# Reading a minibinder interface on an E. coli phosphatase domain

Target, a protein phosphatase 2C domain-containing protein from Escherichia coli: MSVFVADGAGSASQGGEGAMLAVNEAMAYMSQKVQGGELGLNDVLATDIVLTIRQRLFAEAEAKELAVRDFACTFLGLISSANGTLIMQIGDGGVVVDLGHGLQLPLTPMVGEYANMTHFITDEDAVSRLDTFTSTERAHKVAQLF

Starting minibinder: DDDLEEDLLSINSLLDEFGFEDLFKFLFIFLEEDEDDGKSKIYVYVFDSKTPKIKFPAPLGDDGEKVQIDFDDDKDNRKVVIYNL

Co-folded model of the target and the binder:
């Protein structure tokens, strides 16, 4: 099971288009990886998904002669199977999950001087802002907060 | 039904604990394994904390089915894709 959520930045002229491209690219990447053999649910997969989304958004901005920031969006993802669970997040919101021990929030919100800043997958430092959580347990219930 | 009500209370407690009171839209998704065929069914509920609504109370499909959910907002900026692999 894969669940992807993207929310376009309100200040981005193409934020909705960016969000659509992000979730569709993530899904296409996952479909290819499942067909291609064994899938590891880890930080490397999460980084690869983010990089393929960024490449797709960069190509769209170039094709339309727009700035990459015009496609700015957040990104929340969960991938879960019998082999485990991967959660990934750039930006606001959260992923509540039950791994067999009740509902919990593995990736907590940022605090401190940057707590009111929203980060986007189009940001230059997006990969360094990517939060991930991994478990060997499958998800039984998911709540995507956005 | 009893499990759903307990889960909604737990989600509301997490929203309060971590200060998500301004994030009042969420998707609740759970998997149920069918003992008859061994396949997983995906249930999706859409909630607005001000006016709770159930949008997809029935199973969304089998393996390989893609579901896209668009939310009404000022710019239609939210995209959700669920794919049962």
């Amino acid at each position: 099971m894969s669940v992807f959520v993207a929310d376009g930045a309100g200040s981005a002229s193409q934020g909705g288009e960016g969000a659509m491209l992000a979730v569709n690219e993530a899904m296409a990447y996952m479909s290819q990886k499942v067909q291609g053999g064994e899938l590891g649910l880890n930080d490397v997969l999460a980084t690869d998904i983010v990089l393929t989304i960024r490449q797709r958004l960069f190509a769209e901005a170039e094709a339309k002669e727009l700035a990459v920031r015009d496609f700015a969006c957040t990104f929340l993802g969960l991938i879960s199977s019998a082999n485990g669970t991967l959660i990934m997040q750039i930006g606001d919101g959260g992923v509540v999950v039950d791994l067999g021990h009740g509902l919990q929030l593995p990736l907590t919100p940022m605090v401190g001087e940057y707590a009111n800043m929203t980060h986007f997958i189009t940001d230059e430092d997006a990969v360094s802002r990517l939060d991930t959580f991994t478990s060997t347990e499958r998800a039984h219930k998911v709540a995507q907060l956005f | 039904d009893d499990d759903l009500e307990e889960d909604l209370l737990s989600i509301n407690s997490l929203l309060d604990e971590f200060g998500f009171e301004d994030l009042f839209k969420f998707l609740f998704i759970f998997l149920e394994e069918d003992e008859d065929d061994g396949k997983s069914k995906i249930y999706v509920y859409v909630f607005d904390s001000k006016t709770p609504k159930i949008k997809f109370p029935a199973p969304l499909g089998d393996d390989g089915e893609k579901v896209q959910i668009d939310f009404d907002d000022d710019k239609d900026n939210r995209k959700v894709v669920i794919y049962n692999l």

The site has three main parts. The binder's strand 4 pairs with target residues S2 to A6, beside a target helix carrying A19, M20, V23 and M27. The binder's strand 1 pairs with the target's C-terminal strand, from H140 onward. The binder's helix 1 covers a mostly hydrophobic patch around target V96, L103 and L105.

All structures and binding effects here are computed and have yet to be confirmed by experiment. Each step mutates the current lead, meaning the best design so far, and is compared with it. Mutations always name binder residues.

## Strand 4 and nearby contacts

Step 1 is L14->H/N77->K. L14 rests on target V96, L103 and Q104, while N77 makes a backbone hydrogen bond with target G8. For this variant, the interface is predicted to bind worse. No reliable pose emerges, so the new contacts are unknown. A polar histidine may suit the hydrophobic patch poorly, but the lysine could also be responsible.

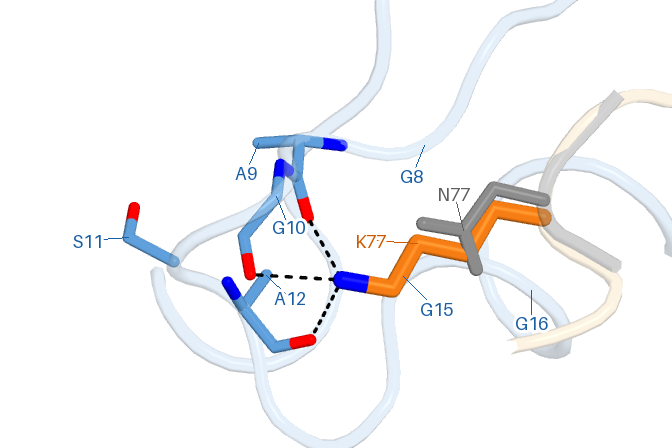
N77->K near target G8, G15 and G16, with the old side chain gray, the new one orange and target residues blue. Dashes in these pictures mark polar contacts in a single prediction; the text goes by what most predictions agree on, which may be fewer bonds.

Step 2 is R78->N/K79->L. R78 forms a salt bridge with target D7 and touches target F146; K79 bonds to the backbone of target A6 and lies against A19 and M20. The model expects essentially unaltered binding. The strand slides by one residue: N78 now bonds to target G8, L79 meets target D7 and F146, and binder V80 takes over the A6 bond. This alternative pairing may offset the lost salt bridge.

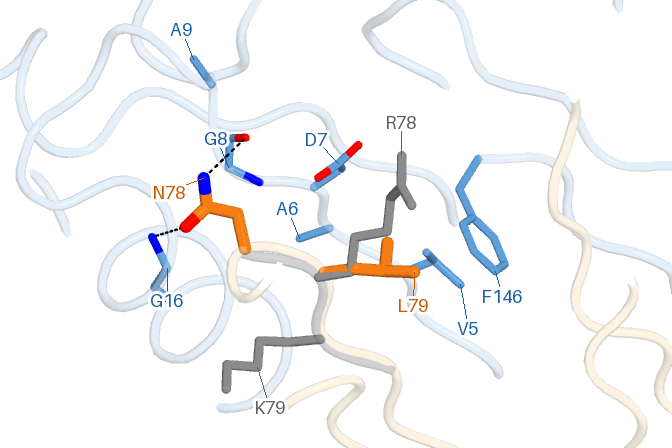
R78->N/K79->L near target A6, D7, G8 and F146.

Step 3, F28->Y/K79->E, changes a ring lying on target K141, V142 and A143, along with the lysine beside target A19 and M20. The target should be bound about as well as by the current lead, according to the prediction. Y28 keeps only K141, while E79 retains the lysine's contacts and adds target V23. Tolerance of a reversed charge suggests that position 79 need not be positive.

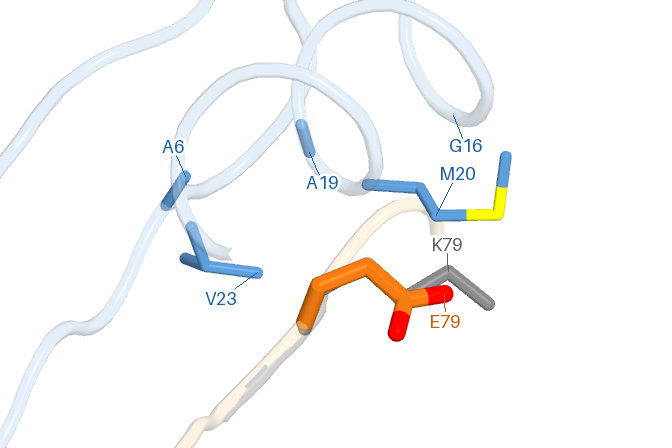
K79->E near target A6, A19, M20 and V23.

Step 4 is F71->Y/K79->L. F71 sits against target F146, and K79 faces the target helix. The modelled interface binds much as before. Y71 only grazes F146, but L79 now reaches both it and target V5, perhaps compensating.

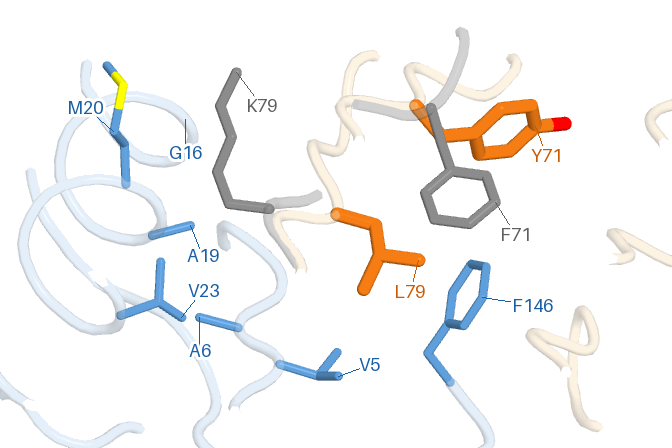
F71->Y/K79->L near target V5, A19, M20 and F146.

Step 5, N77->E/K79->A, changes the residues bonded to the backbone of target G8 and A6. Expected binding is again about the same. E77 loses its bond and only brushes the target, whereas A79 keeps the A6 bond and touches target A19, M20 and V23. A methyl group apparently provides enough packing here. None of these variants replaces the starting design.

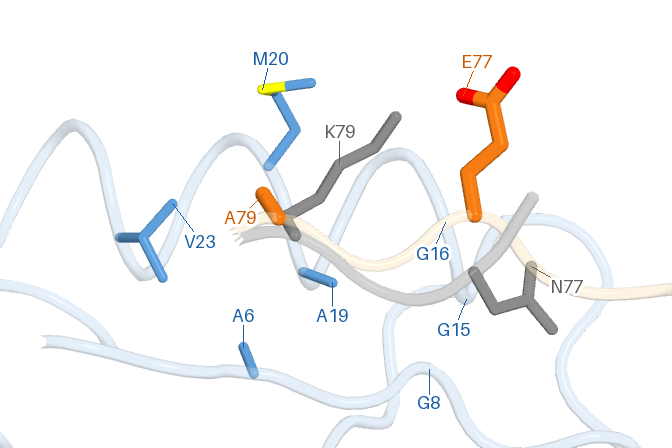
N77->E/K79->A near target A6, G8, A19 and V23.

## The paired strands and helix 1

Step 6 is E33->V/Y83->R. E33 has only a glancing contact with target R138; Y83 bonds to the backbone of target S2 and lies on M27. The target is predicted to be bound far better, and this variant becomes the current lead.

R83 keeps the tyrosine's contacts and adds a hydrogen bond to target S31. V33 packs against target M1 and H140 and takes the H140 backbone bond formerly made by binder L31. Strand 1 thus shifts its register, or pairing alignment, by two residues, bringing binder F28 onto target L145. Valine's preference for strands may encourage this shift, although the two mutations' contributions cannot be separated.

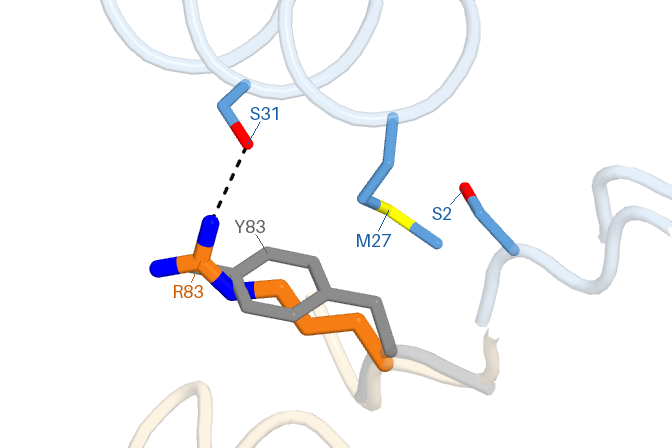
Y83->R near target S2, M27 and S31.

Step 7 is D76->N/K79->R. D76 skims target G16, and K79 now lies against target A19, M20 and V23. Predicted binding is worse. Both replacements keep the same contacts, and binder I11 loses target V96 some distance away. The local contacts do not explain the decline.

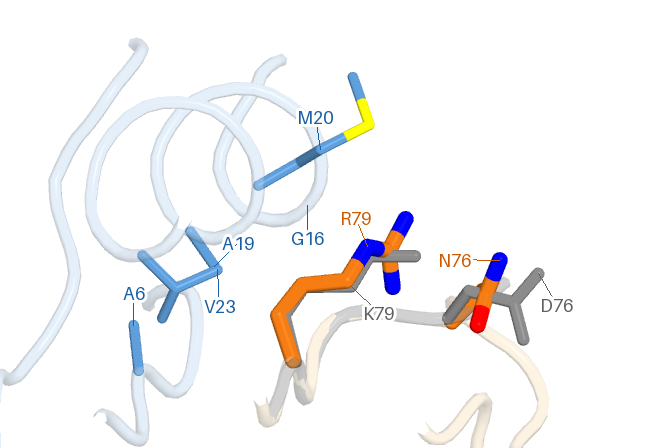
D76->N/K79->R near target G16, A19, M20 and V23.

Step 8 is L14->Y/E17->L. L14 touches target V96, Q104 and L105, while E17 has no stable target contact. The model expects diminished binding. Y14 gains a hydrogen bond to the backbone of target L105, and L17 still finds no partner. Binder I11 loses target V96 and L103, and binder F18 loses target T108, suggesting that the larger ring may unsettle the helix.

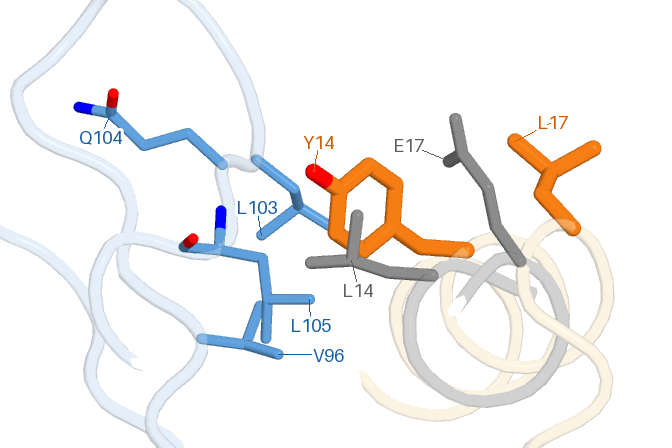
L14->Y/E17->L with target V96, L103, Q104 and L105.

Step 9 is F28->Y/I29->W. F28 rests on target L145; I29 bonds to the backbone of target Q144 and touches F146. The target is predicted to be bound worse than by the current lead. Y28 moves to target K141, and W29 bonds to target V142 while touching target M1, V3 and L78. Strand 1 appears to have slipped back to its starting register, a likely cost despite the tryptophan's broad contact.

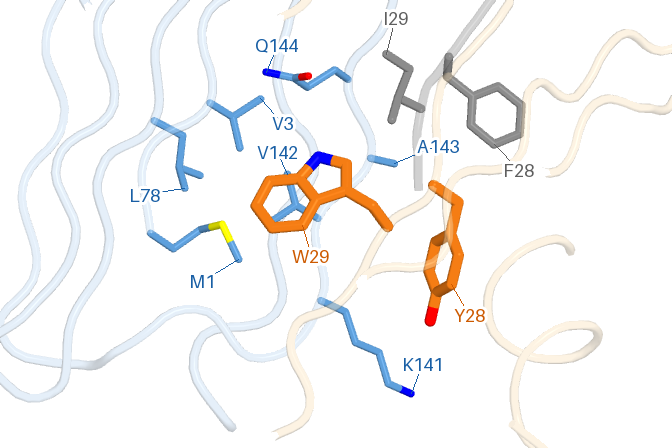
F28->Y/I29->W near target V3, K141, V142 and Q144, with the old binder laid onto the new pose.

Step 10 is N77->D/K79->S. N77 now bonds to the backbone of both target G8 and G16, while K79 covers target A19, M20 and V23. The computed interface binds far worse. D77 keeps the G8 bond but loses the G16 bond, plausibly because aspartate lacks asparagine's side-chain hydrogen donor. S79 trades packing on M20 for a bond to its backbone, placing a hydroxyl on a nonpolar surface that may suit it poorly.

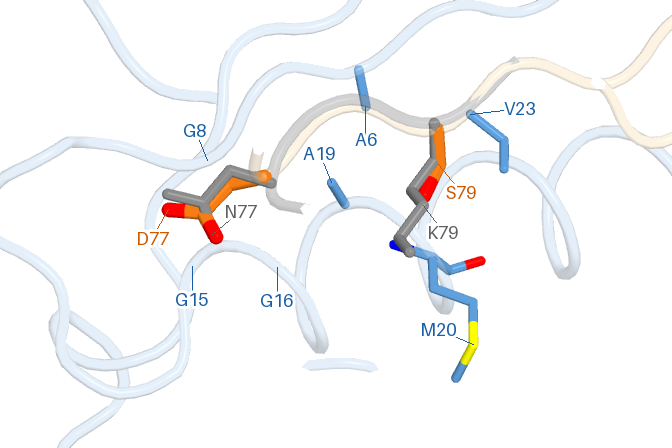
N77->D/K79->S near target G8, G16, A19 and M20.

## Contacts at the target's two ends

Step 11 is F26->Q/L27->Q. F26 lies on target L145, and L27 touches target F146 and bonds to its backbone. The model expects improved binding, so both mutations are carried forward. Q26 touches L145 only lightly, Q27 stays against F146 without the bond, and binder F30 gains target V142. These contacts hardly explain the gain, though polar residues may suit a partly exposed loop.

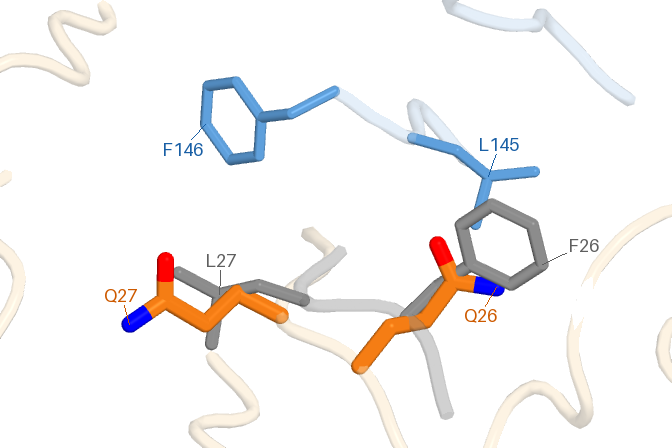
F26->Q/L27->Q near target L145 and F146.

Step 12 is I42->V/L85->F. I42 touches target M1, and L85 reaches only target V34. The target is predicted to be bound better, making this the current lead. V42 keeps M1, which binder L31 now touches too. F85 spreads across target S2, M27, M30, S31 and V34. The ring probably fills space that leucine leaves open, although it is not tested alone.

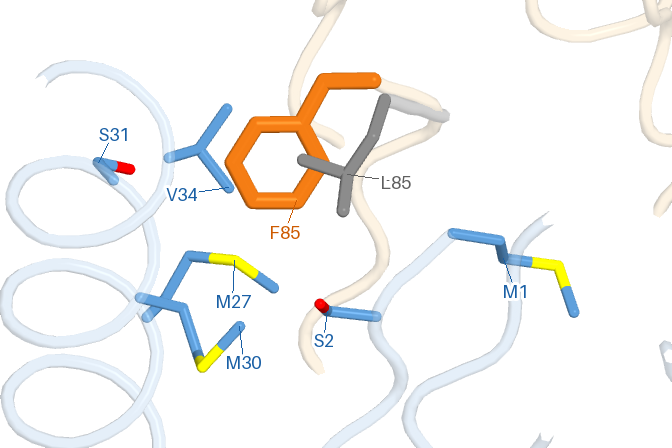
L85->F near target S2, M27, M30, S31 and V34.

## Helix 1 and side chains along the strands

Step 13 is L14->Y/K79->S. L14 sits on target V96, Q104 and L105, and K79 on target A19, M20 and V23. The modelled interface binds worse. Y14 again bonds to the backbone of L105 but loses V96, while S79 packs only against A19. Either loss of nonpolar contact could contribute.

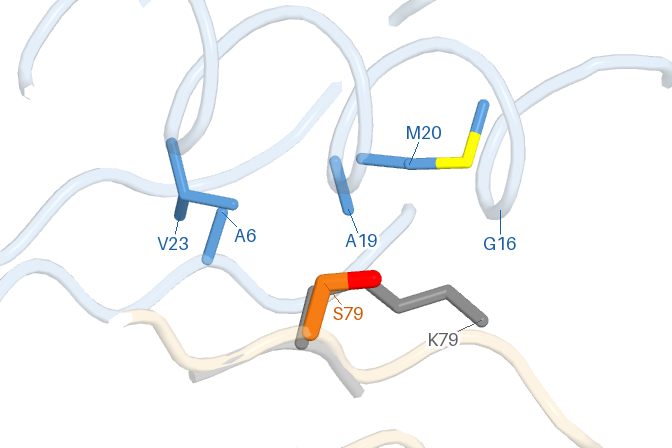
K79->S near target A6, A19, M20 and V23.

Step 14 is I11->G/F28->L. I11 covers target V96 and L103, and F28 covers target L145. Expected binding is greatly diminished. L28 keeps L145, but G11 makes no lasting contact, and binder D7, L15 and F18 each lose a packing contact. Glycine removes a hydrophobic side chain and tends to destabilize helices, making it the likelier cause.

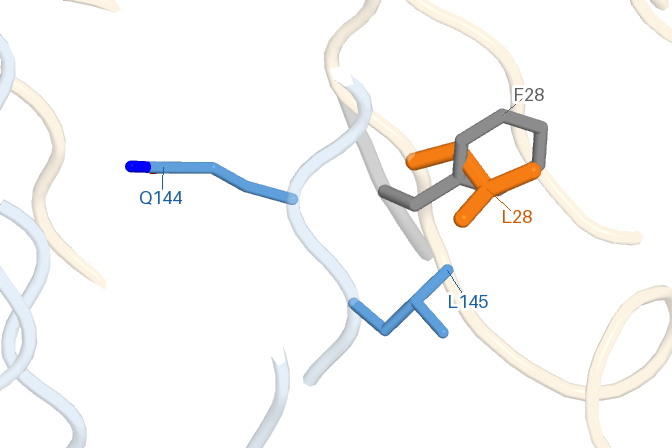
F28->L near target Q144 and L145.

Step 15, L15->M/F28->L, changes two residues that share target L145. The prediction is that the target is bound worse than by the current lead. Both replacements keep L145, and L28 adds target A143, so the contacts offer no clear explanation. The milder decline than in step 14 fits the idea that G11 causes much of the loss there.

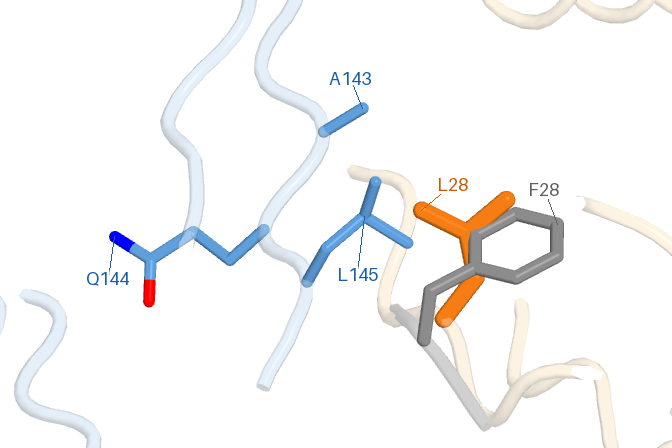
F28->L near target A143, Q144 and L145.

Step 16 is F18->M/R78->F. F18 spans target L105, T108 and P109, while R78 has its salt bridge with target D7. The interface is predicted to bind far worse. M18 retains only L105, and F78 touches target D7 and F146 without pairing the charge. Both changes could hurt. Step 2 tolerates losing this arginine, but there the strand shifts and binder F18 remains.

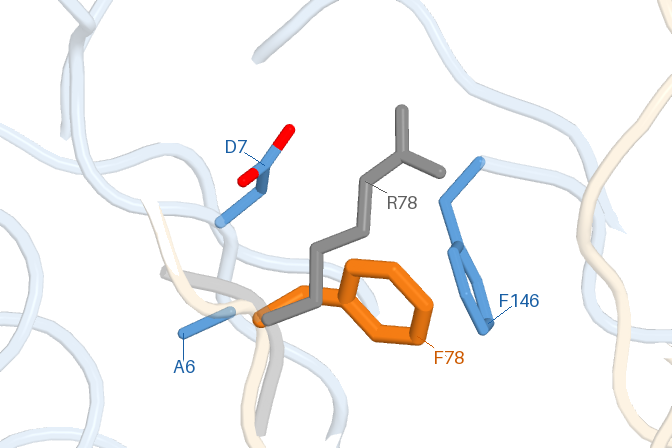
R78->F near target A6, D7 and F146.

Step 17 is S10->A/F30->V. S10 just brushes target L103, while F30 covers target K141, V142 and A143. The model expects weaker binding. A10 remains marginal, and V30 only grazes V142 and A143, suggesting that valine is too short to replace the ring.

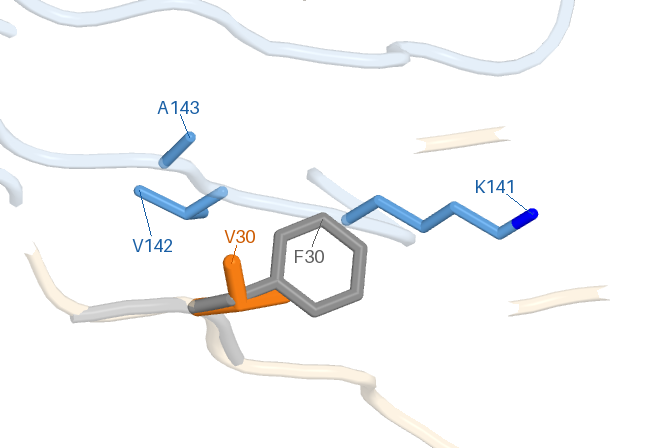
F30->V near target K141, V142 and A143.

## What this target wants

The best design comes from step 12 and carries F26->Q/L27->Q/E33->V/I42->V/Y83->R/L85->F. It is predicted, with a confidently modelled interface, to bind far better than the starting design.

Final minibinder: DDDLEEDLLSINSLLDEFGFEDLFKQQFIFLEVDEDDGKSKVYVYVFDSKTPKIKFPAPLGDDGEKVQIDFDDDKDNRKVVIRNF

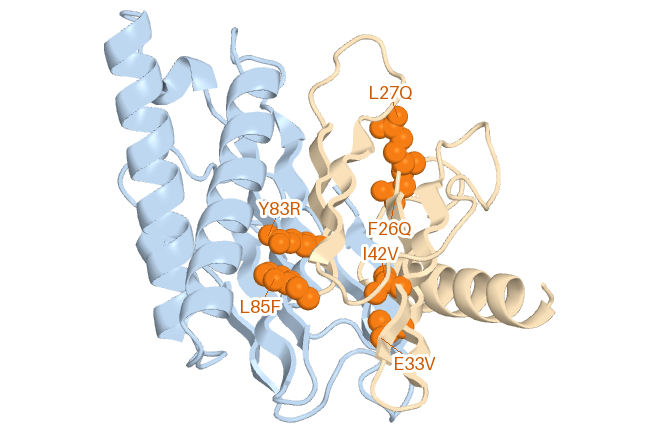
The final complex, with the target pale blue, the binder pale orange and side chains that differ from the start as orange spheres.

The predictions favor a binder that pairs with both terminal strands of the target and adds side-chain packing around them. Because the mutations come in pairs, preferences at single positions remain inferences.

On strand 1, the favored register places binder I29, L31 and V33 opposite target Q144, V142 and H140, with phenylalanines at binder positions 28 and 30. The preceding loop accepts glutamines at 26 and 27.

Around strand 4, the predictions favor binder N77 donating a hydrogen bond to target G16, R78 pairing with target D7, R83 reaching target S31, and an aromatic ring at 85 against target M27, M30 and V34. Binder position 79 accepts varied side chains in the starting design, but later variants with serine or arginine there fare worse.

On helix 1, they favor aliphatic residues at binder positions 11, 14 and 15 and a ring at 18, covering target V96, L103, L105, P109 and L145. They argue against glycine at 11, polar rings at 14, aspartate at 77, smaller replacements for the phenylalanines at 18, 28 and 30, and bulk at 29 that may shift the strand pairing.